# Substitutions in a minibinder against a Corynebacterium META domain-containing protein

The target was a META domain-containing protein from Corynebacterium.

Target sequence: MSLRSSLAVASAVLLAGATTAHAASLTDTEWALADAPDAFFVLHENGTLSGNDGCNVFGGSAALDGDVLTVGGLSSTLRYCDMEVSLTSILNGTTAVTVTGDTLTLTDAQGAEWAFTTKK

Starting minibinder sequence: GELRTIRLRVRFRGREYDVLMEIRDDRNRVTVRNEDGEVVAETNANGEAVPEDDPDVIMAAVPGPRDSVAEMAERLRDLYRFIGYDAEVVEAQ

Predicted starting complex, target first:
């Protein structure tokens, strides 16, 4: 009897706290824009998203099918702020999402990529 | 283009606000009025809320585009509820 066959059935629970730190969950994680960490969004398991673009609160729908992400038109507050990057514009234009470790990448229909990191 | 309207009643910190959104083909206009009928926030020509936020007053907001005005009204209500306001749709047509 080998420990590897037992671990395959019981999951990677061996050393439970140590082996669970490899990748952030796609949903229920605050994903902060790499170059503007006050801008973040959360994907929720119920097919919605919410966030803050560094100035305004926003929310709406987010459909995920594999790595295809479709954001429904986002509602937003209308504070005036000088911002260099529009997170809501990025989200509205997004077609795909990938997660590698603690990095999430959104890709738009033109192939532009936007990097996000976990906000802990 | 044809004018369509969304109206919400929003309550925050014991005060009630009338939120009116007027929708035309190429722009949306939002007006927030207090209980005395005074405008406390509205969109400017660039679609930004003026005056700047007062923390004792509700924020002006817009819904994302949807297929119908009724859906847009529900999205705006849901955003206000997410912020923590008590919001109800009064009119969407």
């Amino acid at each position: 009897m080998s420990l590897r066959s037992s671990l395959a059935v019981a999951s990677a629970v061996l050393l439970a706290g140590a082996t669970t730190a490899h990748a952030a969950s796609l949903t229920d994680t605050e994903w902060a824009l790499a170059d503007a960490p006050d801008a973040f969004f959360v994907l929720h398991e119920n097919g919605t998203l919410s966030g803050n673009d560094g100035c305004n609160v926003f929310g709406g729908s987010a459909a995920l099918d594999g790595d295809v992400l479709t954001v429904g038109g986002l509602s937003s507050t209308l504070r005036y702020c000088d911002m260099e990057v529009s997170l809501t514009s990025i989200l509205n234009g997004t077609t795909a999402v990938t997660v590698t470790g603690d990095t999430l990448t959104l890709t738009d229909a033109q192939g532009a990529e936007w990097a996000f990191t976990t906000k802990k | 283009g044809e004018l369509r309207t969304i109206r919400l009643r929003v309550r925050f910190r014991g005060r009630e606000y009338d939120v009116l959104m007027e929708i035309r083909d190429d722009r949306n206009r939002v007006t927030v009025r207090n209980e005395d009928g005074e405008v406390v926030a509205e969109t400017n020509a660039n679609g930004e809320a003026v005056p700047e936020d007062d923390p004792d007053v509700i924020m002006a907001a817009v819904p994302g585009p949807r297929d119908s005005v009724a859906e847009m009204a529900e999205r705006l209500r849901d955003l206000y509820r997410f912020i923590g306001y008590d919001a109800e749709v009064v009119e969407a047509q």

All structures and effects on binding were computed rather than measured, with each outcome reflecting how favorably a predicted interface was judged.

(1) The first mutant introduced A49M/D53Y into the starting binder, where loop residue A49 lay against target L78 and shared a backbone hydrogen bond with it, and D53 formed a salt bridge with target R79. Predicted affinity fell sharply. The mutant could not be placed reliably on the target. Added bulk or the loss of the charge pair may have been responsible, but the two substitutions were not separated.

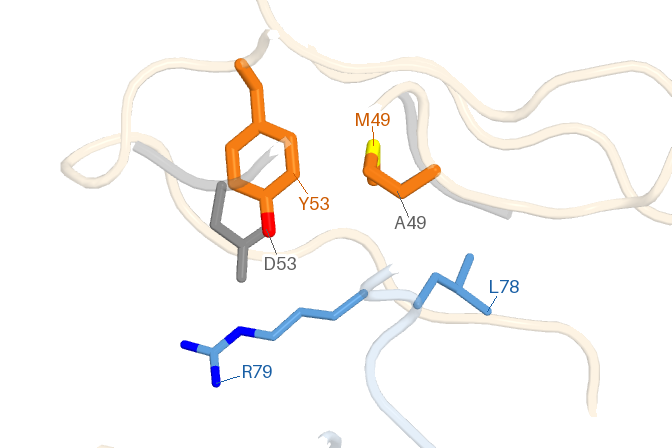
A49M/D53Y overlaid on the earlier pose near target L78 and R79, with old side chains in gray, new ones in orange and target residues in blue. In every panel, a dashed line is a polar contact in that particular model; the text follows the consensus of the predictions, so the two can differ.

(2) E48D/D53E altered two acidic loop residues of the binder, of which E48 rested on target Y80 and D53 paired with target R79. Predicted affinity fell. Neither new residue held a steady contact, although binder R66 gained packing and a hydrogen bond at target G73. Since both charges were conserved, side-chain length probably mattered at one or both positions.

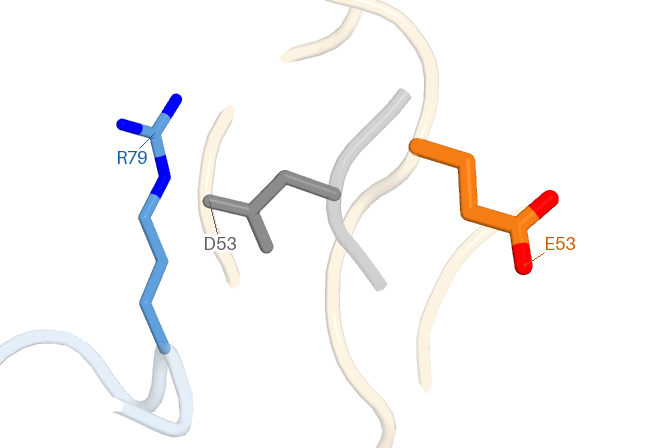
D53E with target R79.

(3) A49P put proline in place of the binder alanine that touched target L78 and bonded to its backbone. The result was a large fall in predicted affinity, and no dependable binding arrangement emerged. Proline lacks an amide hydrogen and restricts the backbone, so it may have prevented the loop from pairing with target L78.

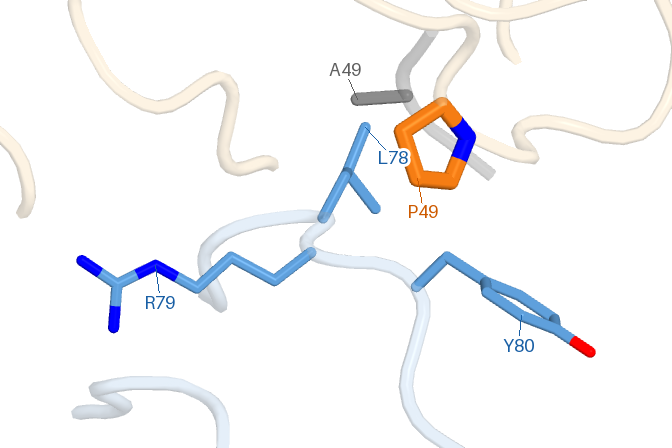
A49P overlaid on the earlier pose, with target L78, R79 and Y80.

(4) M59L/G64Q replaced a binder loop methionine lying against target T77 and R79, along with a strand glycine whose backbone bonded to target S75. Predicted affinity fell steeply. The position of the binder became uncertain, leaving no contacts from which to apportion the loss between the substitutions.

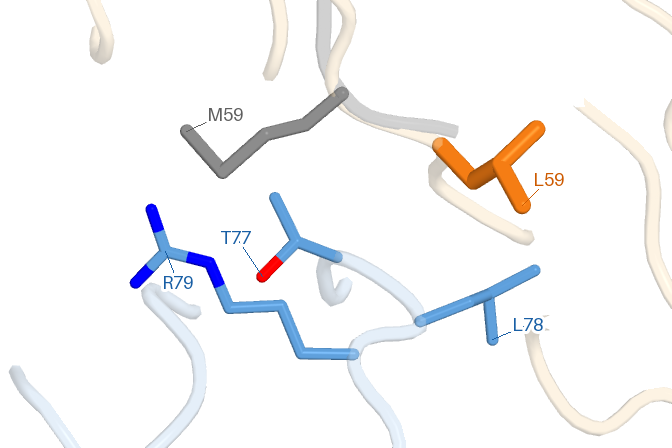
M59L overlaid on the earlier pose, with target T77, L78 and R79.

(5) M59S changed only the binder methionine that met target T77 and R79. This mutant showed a large fall in predicted affinity and had no well-defined placement. Serine was probably too short and polar to reproduce the packing of methionine along the nonpolar parts of those target side chains.

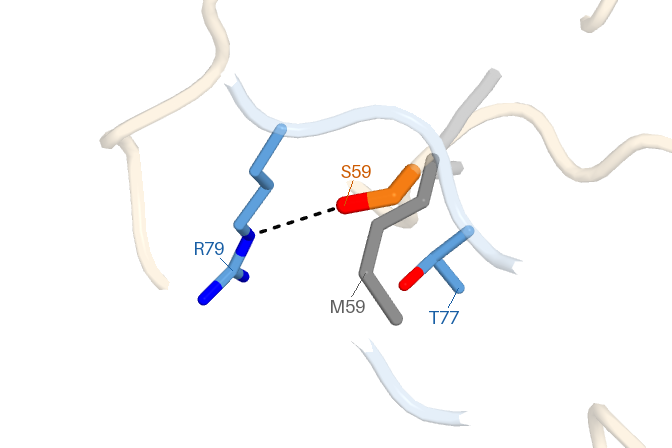
M59S with target T77 and R79.

(6) L76N targeted a leucine in the binder helix that made no consistent contact across the interface. Predicted affinity fell. The asparagine formed a hydrogen bond with target S75, and the binder sat differently. The leucine may have supported the packing of the helix within the binder, a role for which one new polar contact would not compensate.

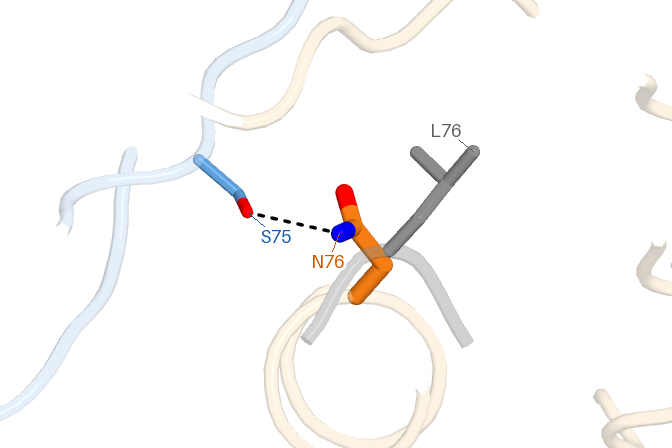
L76N with target S75.

(7) V62F/F82H combined a strand and a helix substitution. Binder V62 had paired with the backbone of target S76 and touched target L78, while binder F82 had covered target S50 and V57. Predicted affinity was essentially unchanged, and the starting design remained the running best. The phenylalanine kept the contacts of the valine, but the histidine retained only target S50. Binder R75 gained contacts with target G73 and S75, while binder M59 left target R79 and binder G64 lost its bond to target S75. These gains and losses may have offset each other.

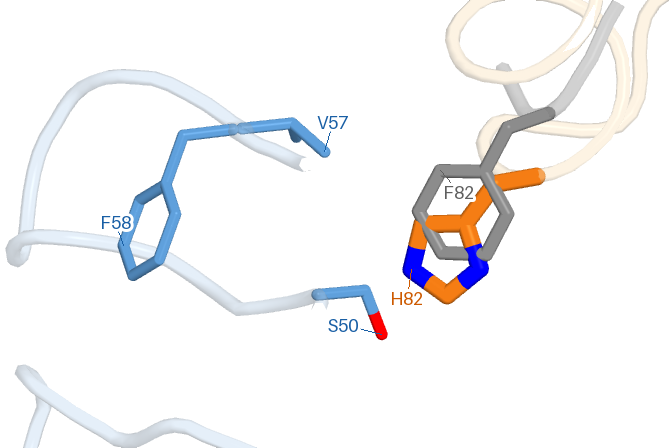
F82H with target S50, V57 and F58.

(8) F82L exchanged the binder's aromatic ring over target S50 and V57 for an aliphatic side chain. Predicted affinity rose, and this mutant became the running best. Leucine touched the same target residues, so the contacts alone did not explain the gain. A smaller side chain that remained hydrophobic may have fitted this surface more comfortably.

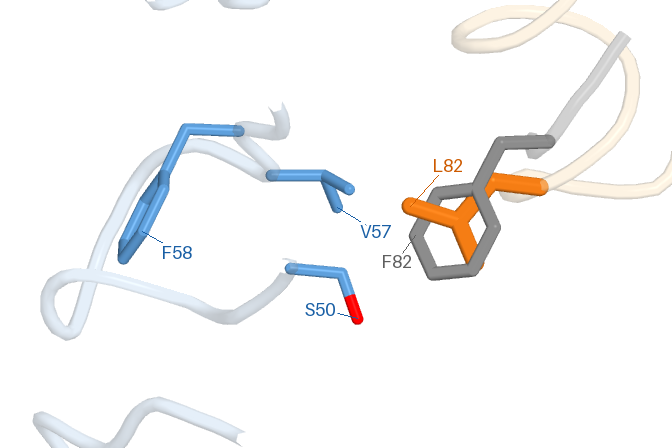
F82L with target S50, V57 and F58.

(9) M59L was made on the F82L background, where the binder methionine rested on target T77. A steep fall in predicted affinity followed. The leucine formed a backbone hydrogen bond with target L78, but binder A49 lost its own bond to that residue. Binder D53 also lost its salt bridge with target R79, and binder A61 left target T77. In this pose, the long, unbranched methionine seemed to support a loop arrangement that neither leucine nor serine could maintain.

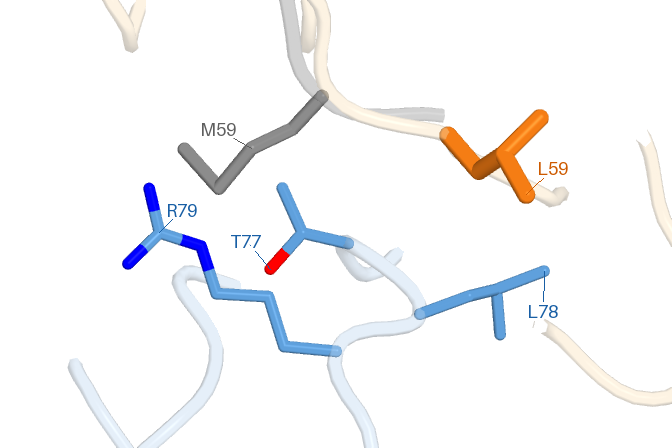
M59L with target T77, L78 and R79.

(10) E48R reversed the charge of the binder loop residue lying against target Y80. Predicted affinity fell markedly. Arginine still reached that tyrosine, but the backbone hydrogen bond between binder A49 and target L78 disappeared. A longer, positive side chain in the neighborhood of target R79 may have displaced the loop.

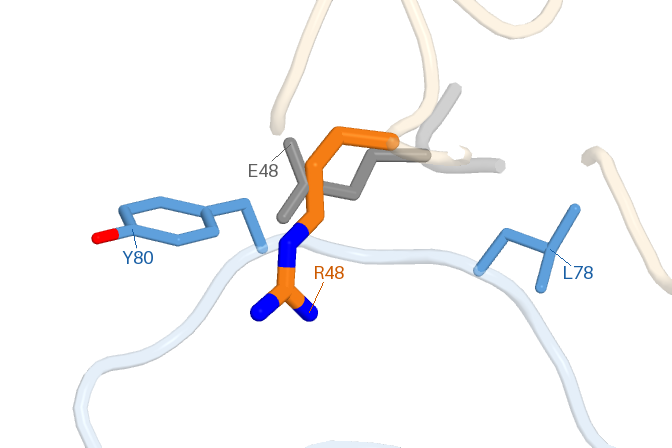
E48R with target L78 and Y80.

(11) P63L/G64L changed adjacent residues in the binder's fifth strand, where P63 only grazed target L74 and S75 and the backbone of G64 bonded to target S75. Predicted affinity rose sharply, and both substitutions joined F82L in the running best. Each leucine formed a backbone hydrogen bond with target L74. Binder L63 nestled against target L74, S76 and T88, and binder L64 against target G73, L74 and N92.

The pose shifted and the strand pairing moved by one residue, so that binder M59 and A61 now bonded to the backbones of target L78 and S76, respectively. Binder A49 and P51 reached target Y80, and binder I58 reached target R79. In exchange, the binder gave up the A49 backbone bond, the D53 salt bridge and the contact of M59 with target T77. Replacing proline and glycine, both poor strand formers, probably extended the pairing while adding nonpolar surface, although neither substitution was tested alone.

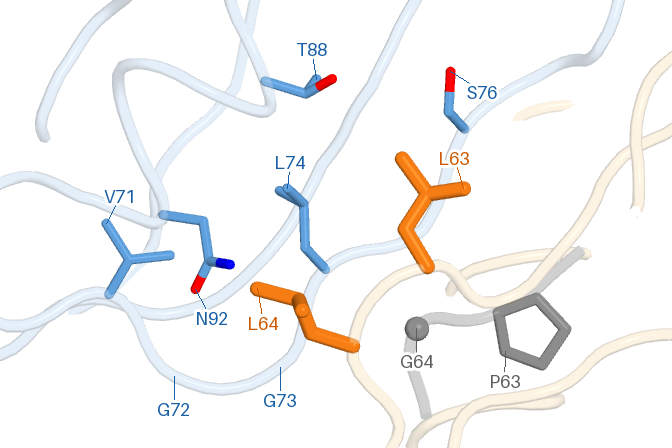
P63L/G64L with target V71, G72, G73, L74, S76, T88 and N92.

(12) L64M replaced the newly introduced binder leucine that contacted target G73, L74 and N92. Predicted affinity fell far below that of the running best. Methionine kept only the contact with target N92 and lost the backbone bond to target L74. Binder A49, R66 and R75 also withdrew from target Y80, G72 and G59, respectively. The branched shape of leucine, beyond its hydrophobicity, appeared to help seat the strand.

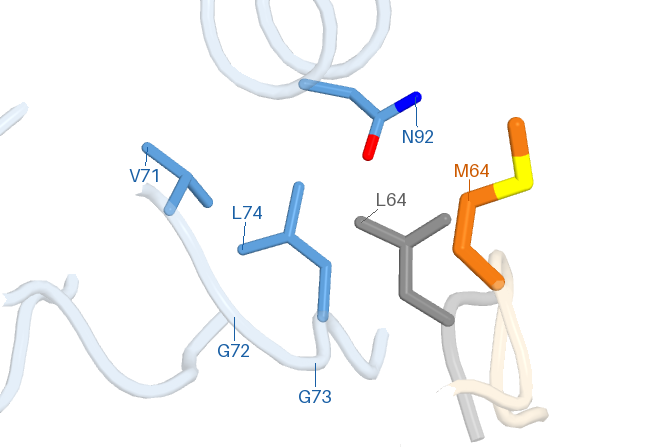
L64M with target V71, G72, G73, L74 and N92.

(13) L79K introduced a charge at the binder helix position that lay across target V57, F58, S75 and S76. The fall in predicted affinity was large, and no reliable complex was obtained. Burying a lysine against this uncharged patch would probably have stripped water from its charge without supplying an acidic partner.

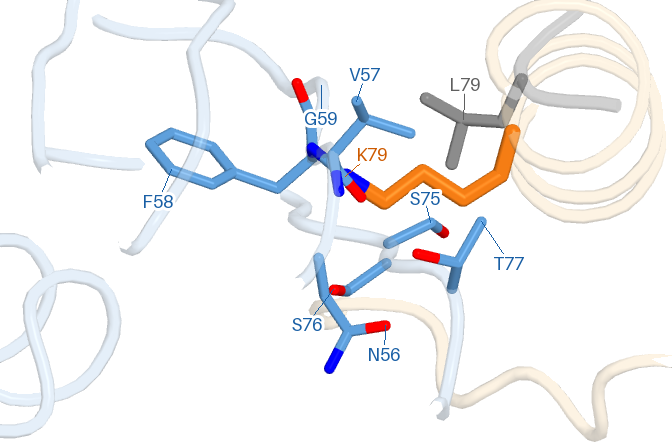
L79K overlaid on the earlier pose, with target residues including V57, F58, S75 and S76.

(14) A61F/L64N altered two binder strand residues. The alanine had bonded to the backbone of target S76 and touched target L78, and the leucine had met target G73, L74 and N92. Predicted affinity fell substantially. Phenylalanine preserved the contacts of alanine, while asparagine formed hydrogen bonds with target N92 and the backbones of target G72 and L74. However, position 64 no longer packed against target L74, and binder R75 left target G59 and S75. Polar bonds may have been a poor exchange for leucine packing, though the phenylalanine could also have contributed.

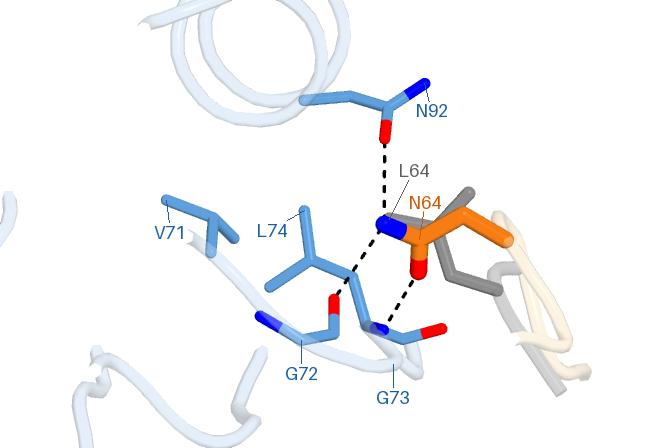
L64N with target V71, G72, G73, L74 and N92.

(15) L79M substituted methionine for the binder leucine spanning target V57, F58, S75 and S76. Predicted affinity fell. Methionine retained all these partners and added target T77, so lost contacts were not the explanation. Its more flexible chain may have been costlier to hold in place, or a less snug fit.

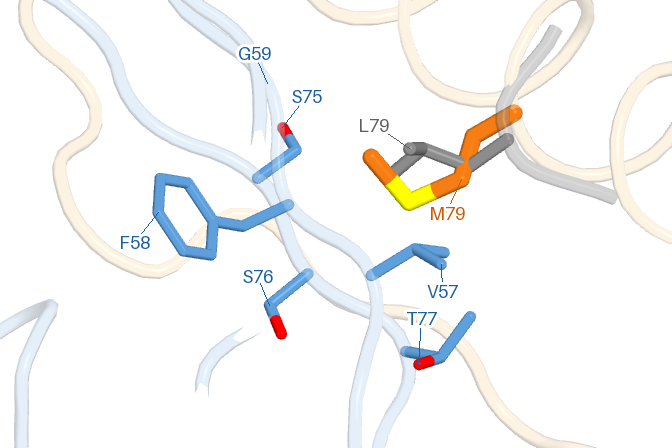
L79M with target V57, F58, G59, S75, S76 and T77.

(16) G47D added an acidic side chain to a binder loop glycine that only brushed target L78. Predicted affinity fell sharply. Aspartate found no steady partner. Binder M59 and A60 gained packing against target L78 and T77, respectively, but binder A49 left target Y80 and binder R75 left target G59 and S75. The effect was probably indirect, with glycine permitting a loop conformation unfavorable to aspartate.

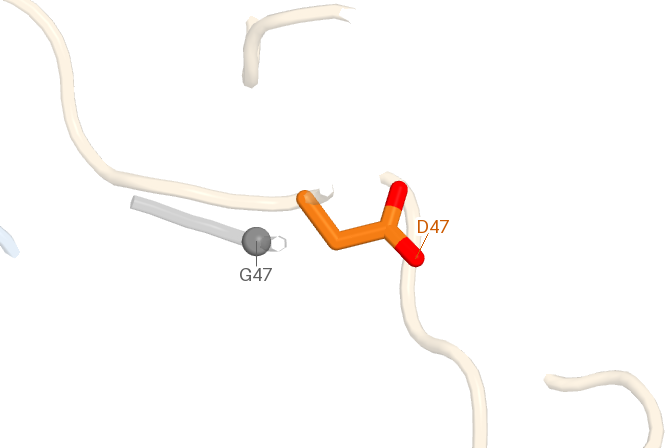
G47D, with no target residue near enough to be drawn.

(17) D67R/L79A changed a binder loop aspartate in marginal contact with target S61 and G73, together with the helix leucine over target V57, F58, S75 and S76. There was a large fall in predicted affinity, and the binder could not be positioned with confidence. A cavity left by alanine would be consistent with the sensitivity of binder position 79, but an effect of the charge reversal could not be excluded.

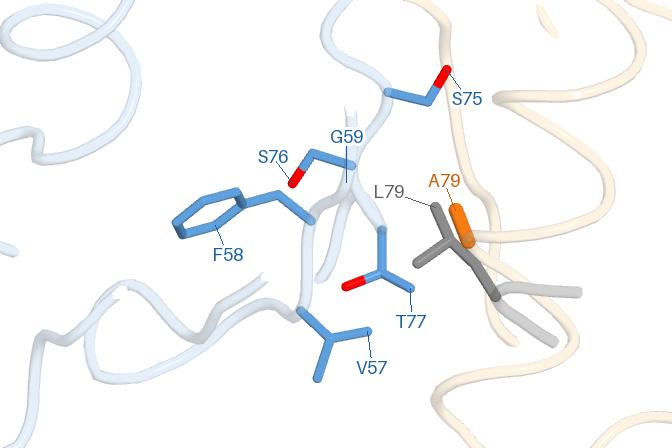
L79A with target V57, F58, G59, S75, S76 and T77.

(18) R75S shortened the binder helix arginine that stretched over target G59, G60 and S75. Predicted affinity fell. The new serine formed hydrogen bonds with target S75 and the backbone of target G73. Farther away, some contacts were gained, but binder A49 and P51 lost target Y80 and binder I58 lost target R79. The long arginine probably covered the flat, glycine-rich surface in a way that serine could not.

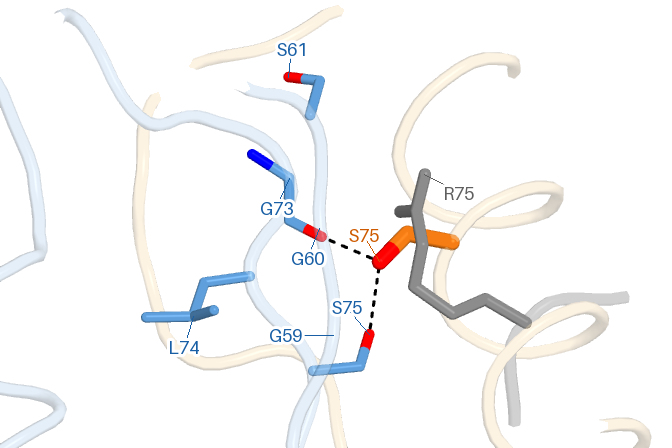
R75S with target G59, G60, S61, G73, L74 and S75.

(19) A49R/A61Y enlarged two binder alanines, the first touching target L78 and Y80, and the second touching target L78 while bonding to the backbone of target S76. Predicted affinity fell steeply. Both new residues kept those contacts, and the arginine added a hydrogen bond to the backbone of target L78. Among other rearrangements, binder P51 left target Y80 and binder L76 left target S75. The contacts did not readily explain so large a loss, although crowding around target L78 was plausible.

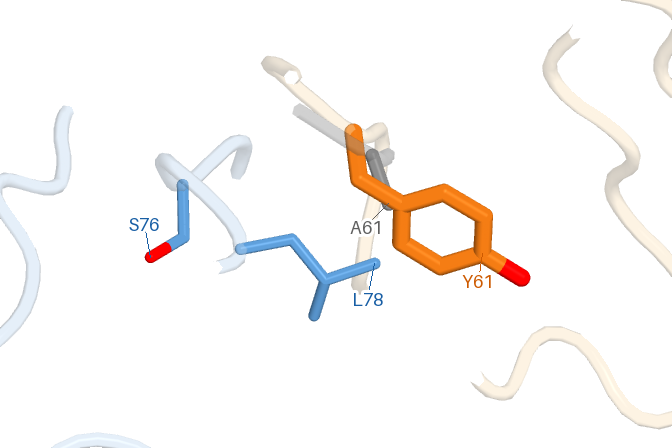
A61Y with target S76 and L78.

The best design overall carried P63L/G64L/F82L. Its interface was modelled with confidence, and its predicted affinity was far above that of the starting design.

Final sequence: GELRTIRLRVRFRGREYDVLMEIRDDRNRVTVRNEDGEVVAETNANGEAVPEDDPDVIMAAVLLPRDSVAEMAERLRDLYRLIGYDAEVVEAQ

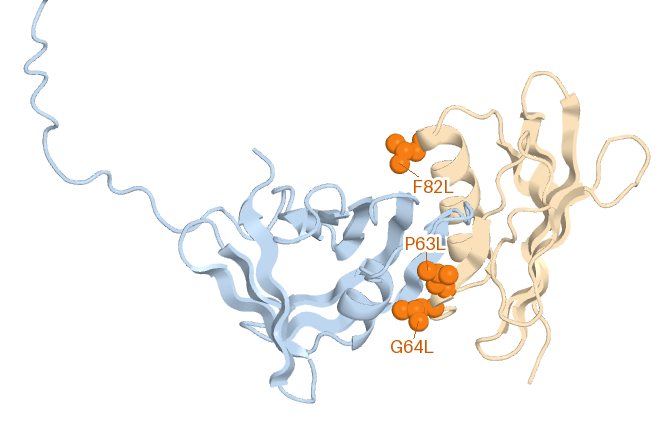
The whole final complex, with the target in pale blue, the binder in pale orange and the P63L/G64L/F82L side chains as orange spheres.

Overall, the predictions favored a binder that paired its backbone with target L74, S76 and L78 through binder positions 59, 61, 63 and 64, with leucines at 63 and 64 packing toward target L74, T88 and N92. On the binder helix, they favored leucine at 79 over target V57, F58, S75 and S76, a long arginine at 75 over target G59 and G60, and leucines at 76 and 82. Near target L78, R79 and Y80, the preferred binder kept small residues at G47, A49 and A61, with nonpolar packing from P51 and I58. Methionine at 59 and glutamate at 48 were also preferred, although they were varied only before the pose shifted. The predictions argued against charge at binder position 79, methionine in place of leucine at 64 or 79, and proline at 49, and less certainly against bulky residues at 49 and 61. Exchanging a larger side chain for a short polar one was disfavored at binder positions 75 and 76, even though new hydrogen bonds formed.